The target is Immunity protein 63 domain-containing protein, from bacteria.

Target sequence: MPDFTRDEILLRACKALVYNFANQVEEGRDVVHTRTFNYFLHPEDRYVYYGASVSVTDETKNHPEHAVPCAVLINECFRLLKEDKLSHDQIAHLLKKHWKIVRITKEESKKLDFELGYKSKMPDGWSFEEGDTFERFKLGKSS

Starting binder sequence: DLLDDLKEIFGKEIGEKLFKQIEKAFNDDKDSDDSKFLRYNAKNMLQYLGKEYGSKEILDYLKKQ

Folding the sequences together gives this model.
Amino acid sequence: MPDFTRDEILLRACKALVYNFANQVEEGRDVVHTRTFNYFLHPEDRYVYYGASVSVTDETKNHPEHAVPCAVLINECFRLLKEDKLSHDQIAHLLKKHWKIVRITKEESKKLDFELGYKSKMPDGWSFEEGDTFERFKLGKSS
Amino acid sequence: DLLDDLKEIFGKEIGEKLFKQIEKAFNDDKDSDDSKFLRYNAKNMLQYLGKEYGSKEILDYLKKQ
């Protein structure tokens, strides 16, 4: 019985998710309810890239935060499937690339949500195809 | 069986968790919109996995549902 790497398992899950999204696009569905696939999008913290901001310590409260919001992941997959320019395999690799969780402090989470307005979107100019997965977490840093 | 084939595709840990989610979806006798959507997504997932990995066990499981 073969033992798969974590990356291989995640890619297989992403391919299955993209197939499901493709069926929903074909059926004219606009939005996937993430509740039924949260397990595949977040099977366990150990299956997605995981890191923590430098401000996270043992003494600070922190939260798991998607590097790219789940709504963005799903909507961009639907967009690409509707455009029909990328293969399902290419879309699955993009989904895998951006499916990451980072632990951040409560202060950082509030900054994302309320001061910068990035609770459910990426910064202007970011693209799913070419953008940095962690772009939301670079906010406020000097260049 | 279904569990064994899911483990062959995703490994033991993910295969077992997916199996439990699929059984929950099809063994839940609720007639709510959420339960119907869960079964819809489980069916699509199994259709893909049965075809992509050539699994008669997965496809036979689907026929019973």

All structures and binding outcomes here are computed predictions, not measurements.

Problem 1. Tyr48, on binder helix 3, rests against target Lys15, Ala16 and Tyr19. What happens to predicted binding in the Tyr48Ile mutant?

Solution. It drops sharply, and the starting design remains the current lead. The mutant has no reliable bound position. A short, branched side chain probably cannot cover the patch as an aromatic ring does.

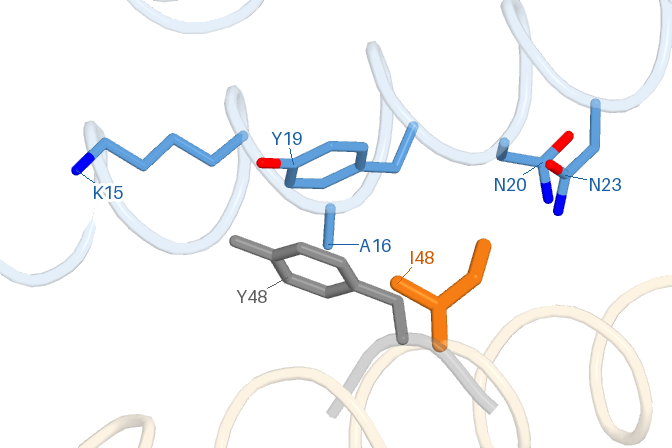
Tyr48Ile, with the old side chain gray, the new one orange, and target residues including Lys15, Ala16 and Tyr19 blue. Dashes in these pictures mark polar contacts in a single prediction; a bond that most other predictions lack is treated as absent in the text.

Problem 2. On binder helix 3, Tyr40 lies against target Gln24, Glu27 and Arg29 and hydrogen-bonds to Glu27, while Lys51 makes no lasting contact. Is Tyr40Phe with Lys51Gln expected to enhance or reduce affinity?

Solution. It is expected to reduce affinity greatly, and no convincing complex forms. Losing the hydroxyl that can bond to target Glu27 is a plausible cause, though Lys51Gln may contribute.

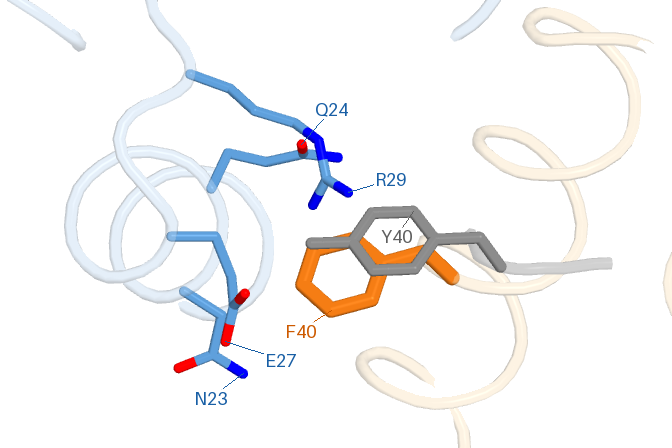
Tyr40Phe beside target Gln24, Glu27 and Arg29.

Problem 3. Binder Lys7, on helix 1, has no regular partner, while Ile14, on helix 2, touches target Ile9 and Tyr47. How would Lys7Glu with Ile14Gln change modelled engagement?

Solution. Modelled engagement strengthens, and this mutant becomes the current lead. Glu7 has no regular partner either, but Gln14 meets target Ile9 and Leu41 and hydrogen-bonds to the target's Phe40 backbone. Binder Lys17 now reaches target His42 and Pro43, and binder Gln21 bonds to the target's Tyr39 backbone, though binder Glu13 loses its bond to target Tyr47. The new amide may anchor helix 2, but neither substitution is tested alone.

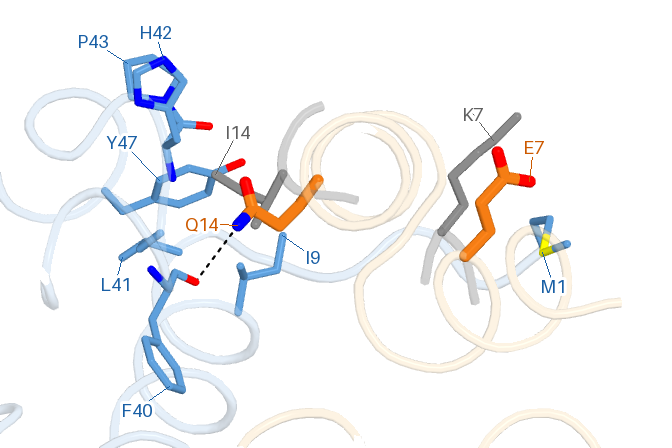
Ile14Gln and Lys7Glu with target Met1, Ile9, Phe40 and Leu41.

Problem 4. Binder Glu8, on helix 1, grazes target Met1, Pro2, Phe4 and Arg12, and binder Tyr48 covers target Lys15, Ala16 and Tyr19. Would you say Glu8Trp with Tyr48Val pushes predicted affinity up or down?

Solution. Far down, with no dependable placement on the target. Valine probably shares isoleucine's shortcoming at position 48, although the tryptophan could also interfere.

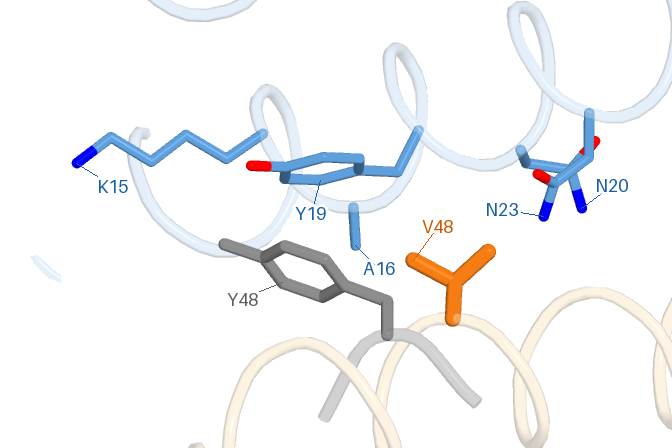
Tyr48Val beside target Lys15, Ala16 and Tyr19.

Problem 5. Binder Tyr40 meets target Gln24, Glu27 and Arg29, and binder Tyr48 meets target Lys15, Ala16 and Tyr19. Does Tyr40Leu with Tyr48Arg improve complementarity?

Solution. No, predicted binding is much worse, and the bound arrangement is uncertain. Removing both rings likely strips helix 3 of broad packing surfaces, and arginine may be repelled by target Lys15.

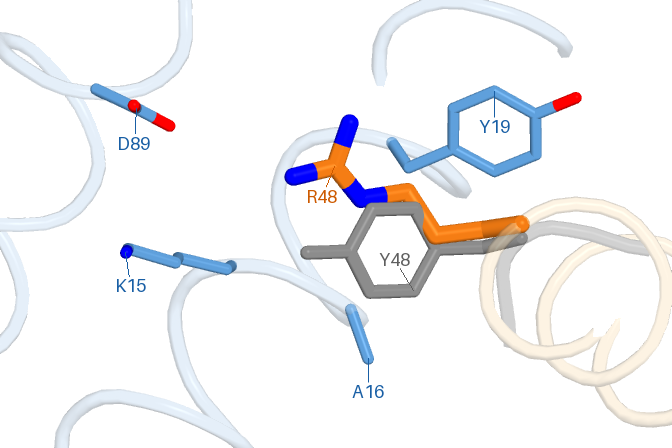
Tyr48Arg with target Lys15, Ala16, Tyr19 and Asp89.

Problem 6. Binder Asn41, on helix 3, hydrogen-bonds to target Asn20 and touches target Tyr39 and Phe40. Binder Glu8 brushes the target's N-terminus and Arg12. What happens to predicted binding with Glu8Phe and Asn41Gly?

Solution. It falls steeply. Phe8 settles against target Pro2, but Gly41 scarcely reaches target Asn20, and binder Lys17 leaves target His42. Glycine removes the amide and tends to destabilize helices, which may outweigh any added packing.

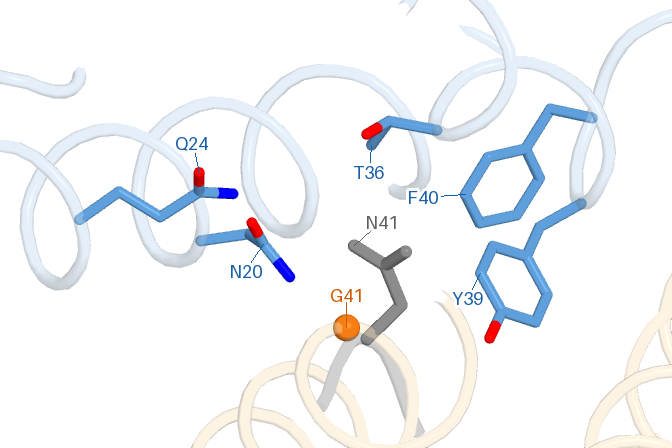
Asn41Gly beside target Asn20, Tyr39 and Phe40.

Problem 7. Binder Asn44, on helix 3, hydrogen-bonds to target Asn20 and Asn23, while binder Tyr48 lies on target Lys15, Ala16 and Tyr19. Is Asn44Asp with Tyr48Phe expected to be affinity-enhancing or affinity-reducing?

Solution. It is expected to be strongly reducing, yet both new residues keep those contacts. Binder Tyr40 and Gln47 lose packing against target Arg29 and Tyr19 respectively, while binder Tyr53 gains target Arg12. These shifts hardly explain so large a drop; partly burying the aspartate's charge might.

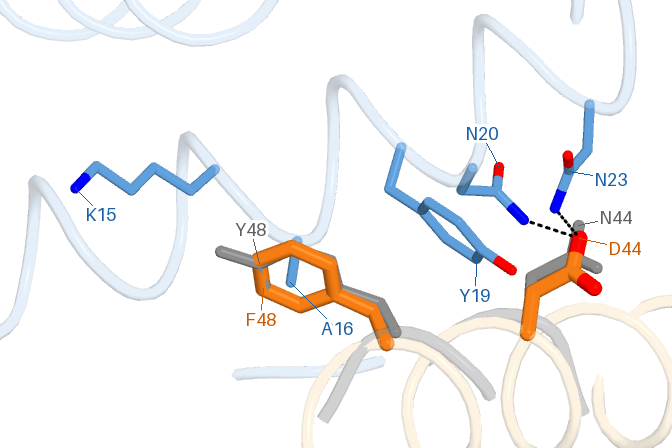
Asn44Asp and Tyr48Phe with target Lys15, Tyr19, Asn20 and Asn23.

Problem 8. Binder Gln14 touches target Ile9 and Leu41 and bonds to the target's Phe40 backbone. How would Gln14Lys change modelled engagement?

Solution. Modelled engagement weakens. Lysine keeps the backbone bond and target Leu41 but loses target Ile9, and binder Lys17 and Leu18 part from target Pro43 and Phe40 respectively. A longer, charged side chain seems to seat helix 2 less snugly.

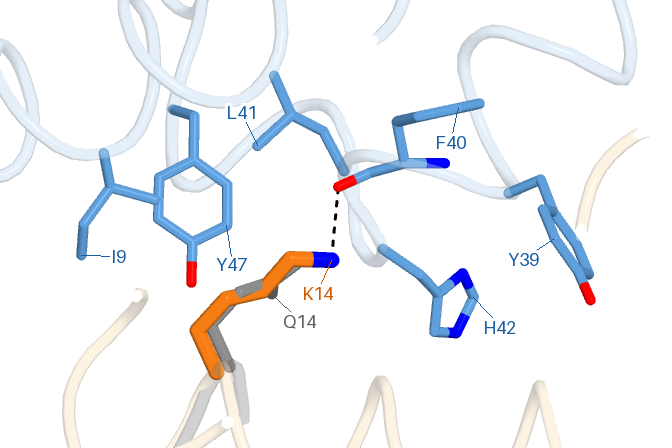
Gln14Lys beside target Ile9, Phe40 and Leu41.

Problem 9. Binder Gln14 engages target Ile9, Phe40 and Leu41, and binder Tyr48 engages target Lys15, Ala16 and Tyr19. In your view, does Gln14Asp with Tyr48Glu move predicted affinity up or down?

Solution. Down by a wide margin, leaving no trustworthy complex. Both substitutions put carboxylates against largely nonpolar surfaces, where shedding water is probably costly.

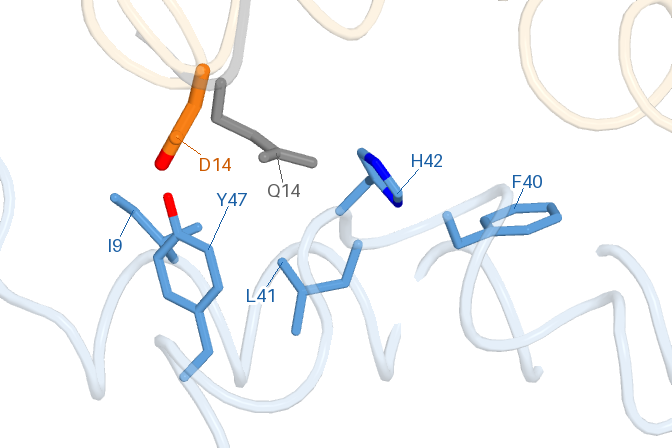
Gln14Asp, overlaid on the earlier design's pose, with target Ile9, Phe40 and Leu41.

Problem 10. Binder Lys17, on helix 2, touches target His42 and Pro43, and binder Asp34, on helix 3, forms a salt bridge with target Arg35. Does Lys17Phe with Asp34Glu improve complementarity?

Solution. Yes, predicted binding improves, and both substitutions join the current lead. Phe17 lies against target Tyr39 and His42, and Glu34 keeps the salt bridge, though binder Gln21 loses its bond to the target backbone. Packing among aromatic rings may explain the gain, but the longer acid could share the credit.

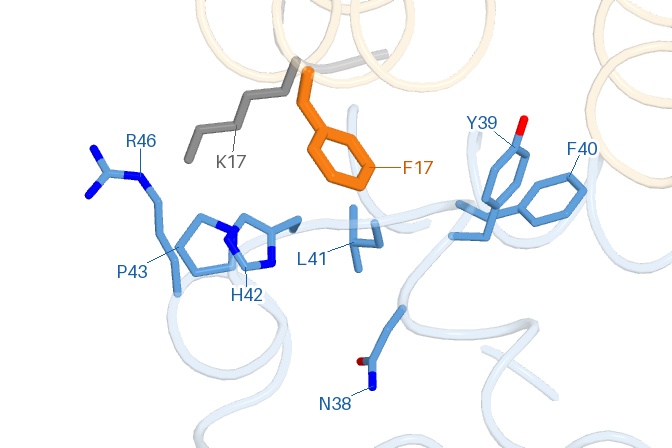
Lys17Phe beside target Tyr39, His42 and Pro43.

Problem 11. Binder Phe17 contacts target Tyr39 and His42, and binder Gln47, on helix 3, hydrogen-bonds to target Tyr19 and Asn23. What happens to predicted binding with Phe17Leu and Gln47Met?

Solution. It goes down. Leu17 retains only target His42, and Met47 touches target Tyr19 without either hydrogen bond. Target Tyr39 also loses its bond to binder Leu38 and its packing with binder Asn41. The missing ring, the missing amide or both could be responsible.

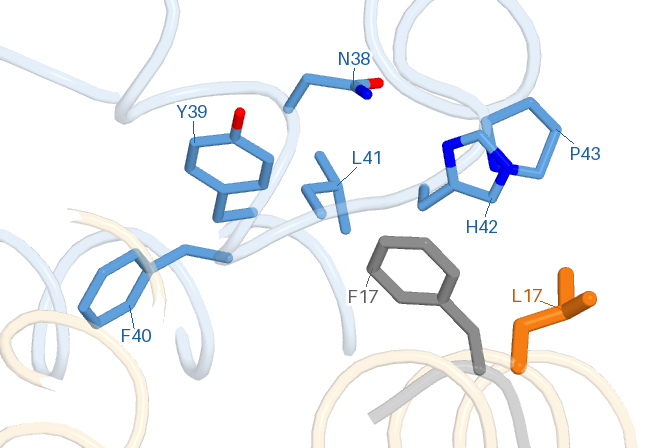
Phe17Leu beside target Tyr39 and His42.

Problem 12. Binder Lys36, on helix 3, has no consistent contact with the target. How would Lys36Glu change modelled engagement?

Solution. Modelled engagement is essentially unchanged, and the substitution is not kept. Glu36 only skims target Arg29, so the opposite charges probably meet too loosely to matter.

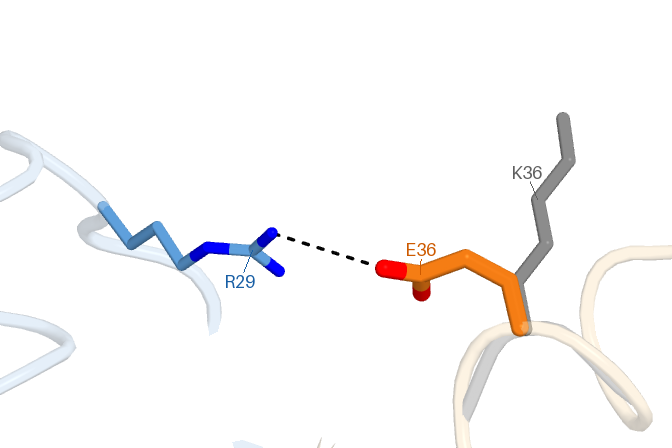
Lys36Glu with target Arg29.

Problem 13. In the current lead, Glu7 touches target Met1, and binder Tyr48 covers target Lys15, Ala16 and Tyr19. Do you think Glu7Arg with Tyr48Phe pushes predicted affinity up or down?

Solution. Neither direction, it seems, and the current lead stands. Arg7 loses target Met1 and binder Asn44 loses its bond to target Asn20, but Phe48 keeps all three partners. The charge at position 7 appears to matter little.

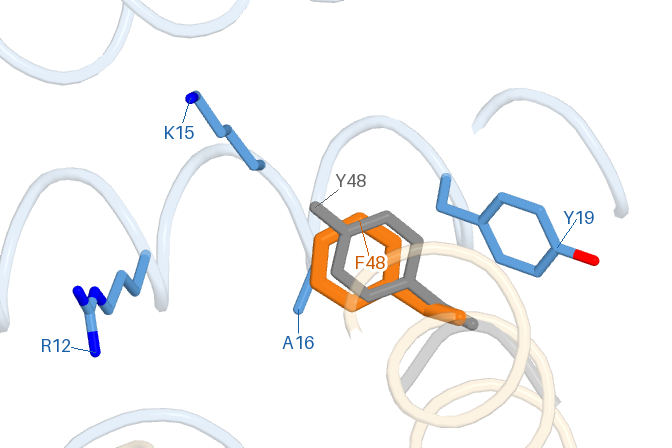
Tyr48Phe with target Arg12, Lys15, Ala16 and Tyr19.

Problem 14. Binder Asn41 bonds to target Asn20 and touches target Tyr39 and Phe40, while binder Tyr53, on helix 3, grazes target Arg12. Does Asn41Val with Tyr53Ala improve complementarity?

Solution. No, predicted binding worsens. Val41 keeps only target Phe40, and Ala53 has no stable partner, although binder Tyr40 gains a bond to the target's Asn23 backbone. As with glycine, losing the amide at position 41 is the likely cost, but again a second substitution clouds the answer.

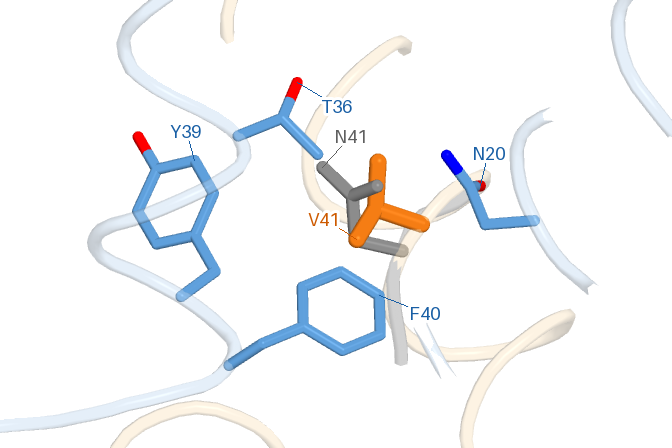
Asn41Val beside target Asn20, Tyr39 and Phe40.

Problem 15. Binder Glu7 touches target Met1. Binder Gln14 now contacts target Ile9, Leu41 and Tyr47, bonding to that tyrosine and the target's His42 backbone. Does Glu7Trp with Gln14Trp improve the fit at the interface?

Solution. No, predicted binding worsens greatly. Trp7 still touches target Met1, and Trp14 reaches target Ile9, Leu10, Ala13, Tyr47 and Trp99. However, the glutamine's hydrogen bonds vanish, as do those from binder Leu38 to target Tyr39 and binder Gln47 to target Tyr19. Bulk at position 14 may nudge the binder out of place.

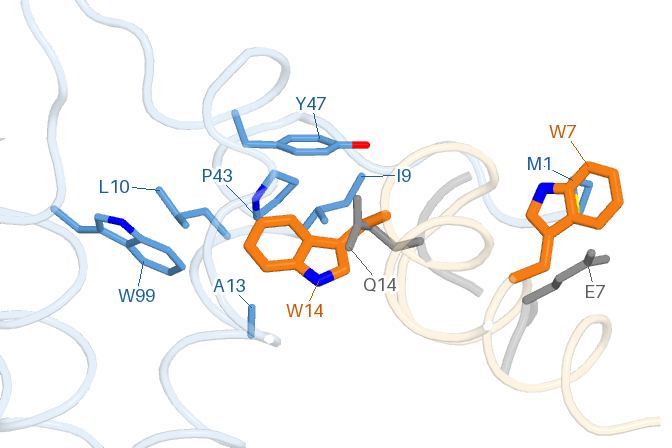
Gln14Trp and Glu7Trp with target Met1, Ile9, Tyr47 and Trp99.

Problem 16. Binder Tyr48 still rests on target Lys15, Ala16 and Tyr19. What happens to predicted binding with Tyr48Phe alone?

Solution. It stays about level, and tyrosine is retained. Phe48 covers the same patch, though binder Asn44 loses its bond to target Asn20. The ring apparently matters more than the hydroxyl. This also points to Asn44Asp as the main liability in Problem 7, although that mutant came from an earlier lead.

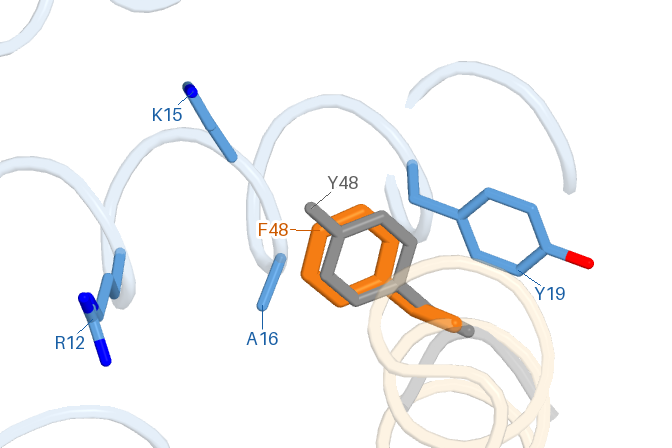
Tyr48Phe beside target Lys15, Ala16 and Tyr19.

Problem 17. Binder Leu38, on helix 3, leans on target Tyr39 and hydrogen-bonds to it through its own backbone. Is Leu38Gln expected to enhance or reduce affinity?

Solution. It is expected to enhance affinity, and the mutant becomes the current lead. Gln38 still touches target Tyr39, without the backbone bond. Binder Phe17 gains target Leu41, binder Phe37 trades target Arg35 for Tyr39, and binder Tyr40 bonds to the target's Gln24 backbone. The benefit seems indirect, arising as the surrounding residues resettle.

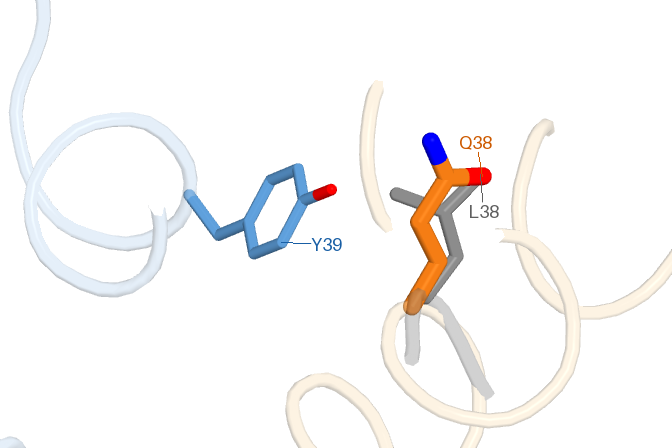
Leu38Gln beside target Tyr39.

The best design overall carries Lys7Glu, Ile14Gln, Lys17Phe, Asp34Glu and Leu38Gln. Its interface is modelled with confidence, and it is predicted to bind far better than the starting design.

Final binder sequence: DLLDDLEEIFGKEQGEFLFKQIEKAFNDDKDSDESKFQRYNAKNMLQYLGKEYGSKEILDYLKKQ

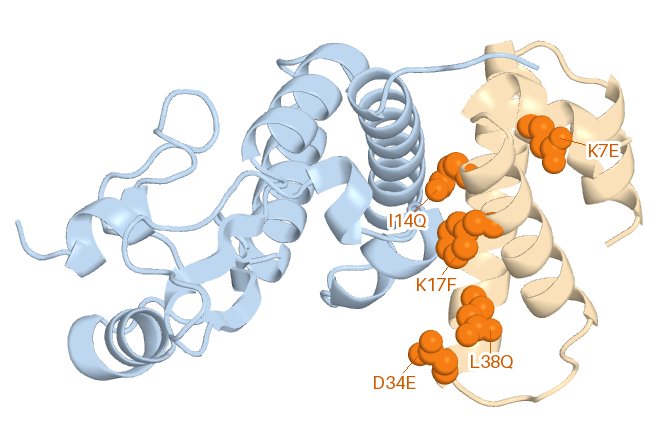
The final complex, with the target pale blue, the binder pale orange, and side chains that differ from the start as orange spheres.

The predictions favor a binder whose helix 3 presents aromatic rings with neutral amides between them. Position 48 wants tyrosine or phenylalanine over target Lys15, Ala16 and Tyr19, and position 40 appears to want tyrosine for its bond to target Glu27. Binder Asn41, Asn44 and Gln47 supply hydrogen bonds to target Asn20 and Asn23. The evidence for these amides and for Tyr40 comes from paired substitutions.

On helix 2, the predictions favor glutamine at position 14, bonding to the backbone of the target's Phe40 to His42 loop, and probably phenylalanine at 17. That ring joins binder Phe37, Gln38 and Asn41 around target Tyr39, as does binder Glu34, which ends up hydrogen-bonded to this tyrosine instead of paired with target Arg35.

The predictions disfavor nonaromatic residues at binder position 48 and lysine at 14. Less certainly, they disfavor aspartate or tryptophan at 14, aspartate at 44, and loss of the amide at 41. Reversing a peripheral charge, as at position 36, is expected to offer little.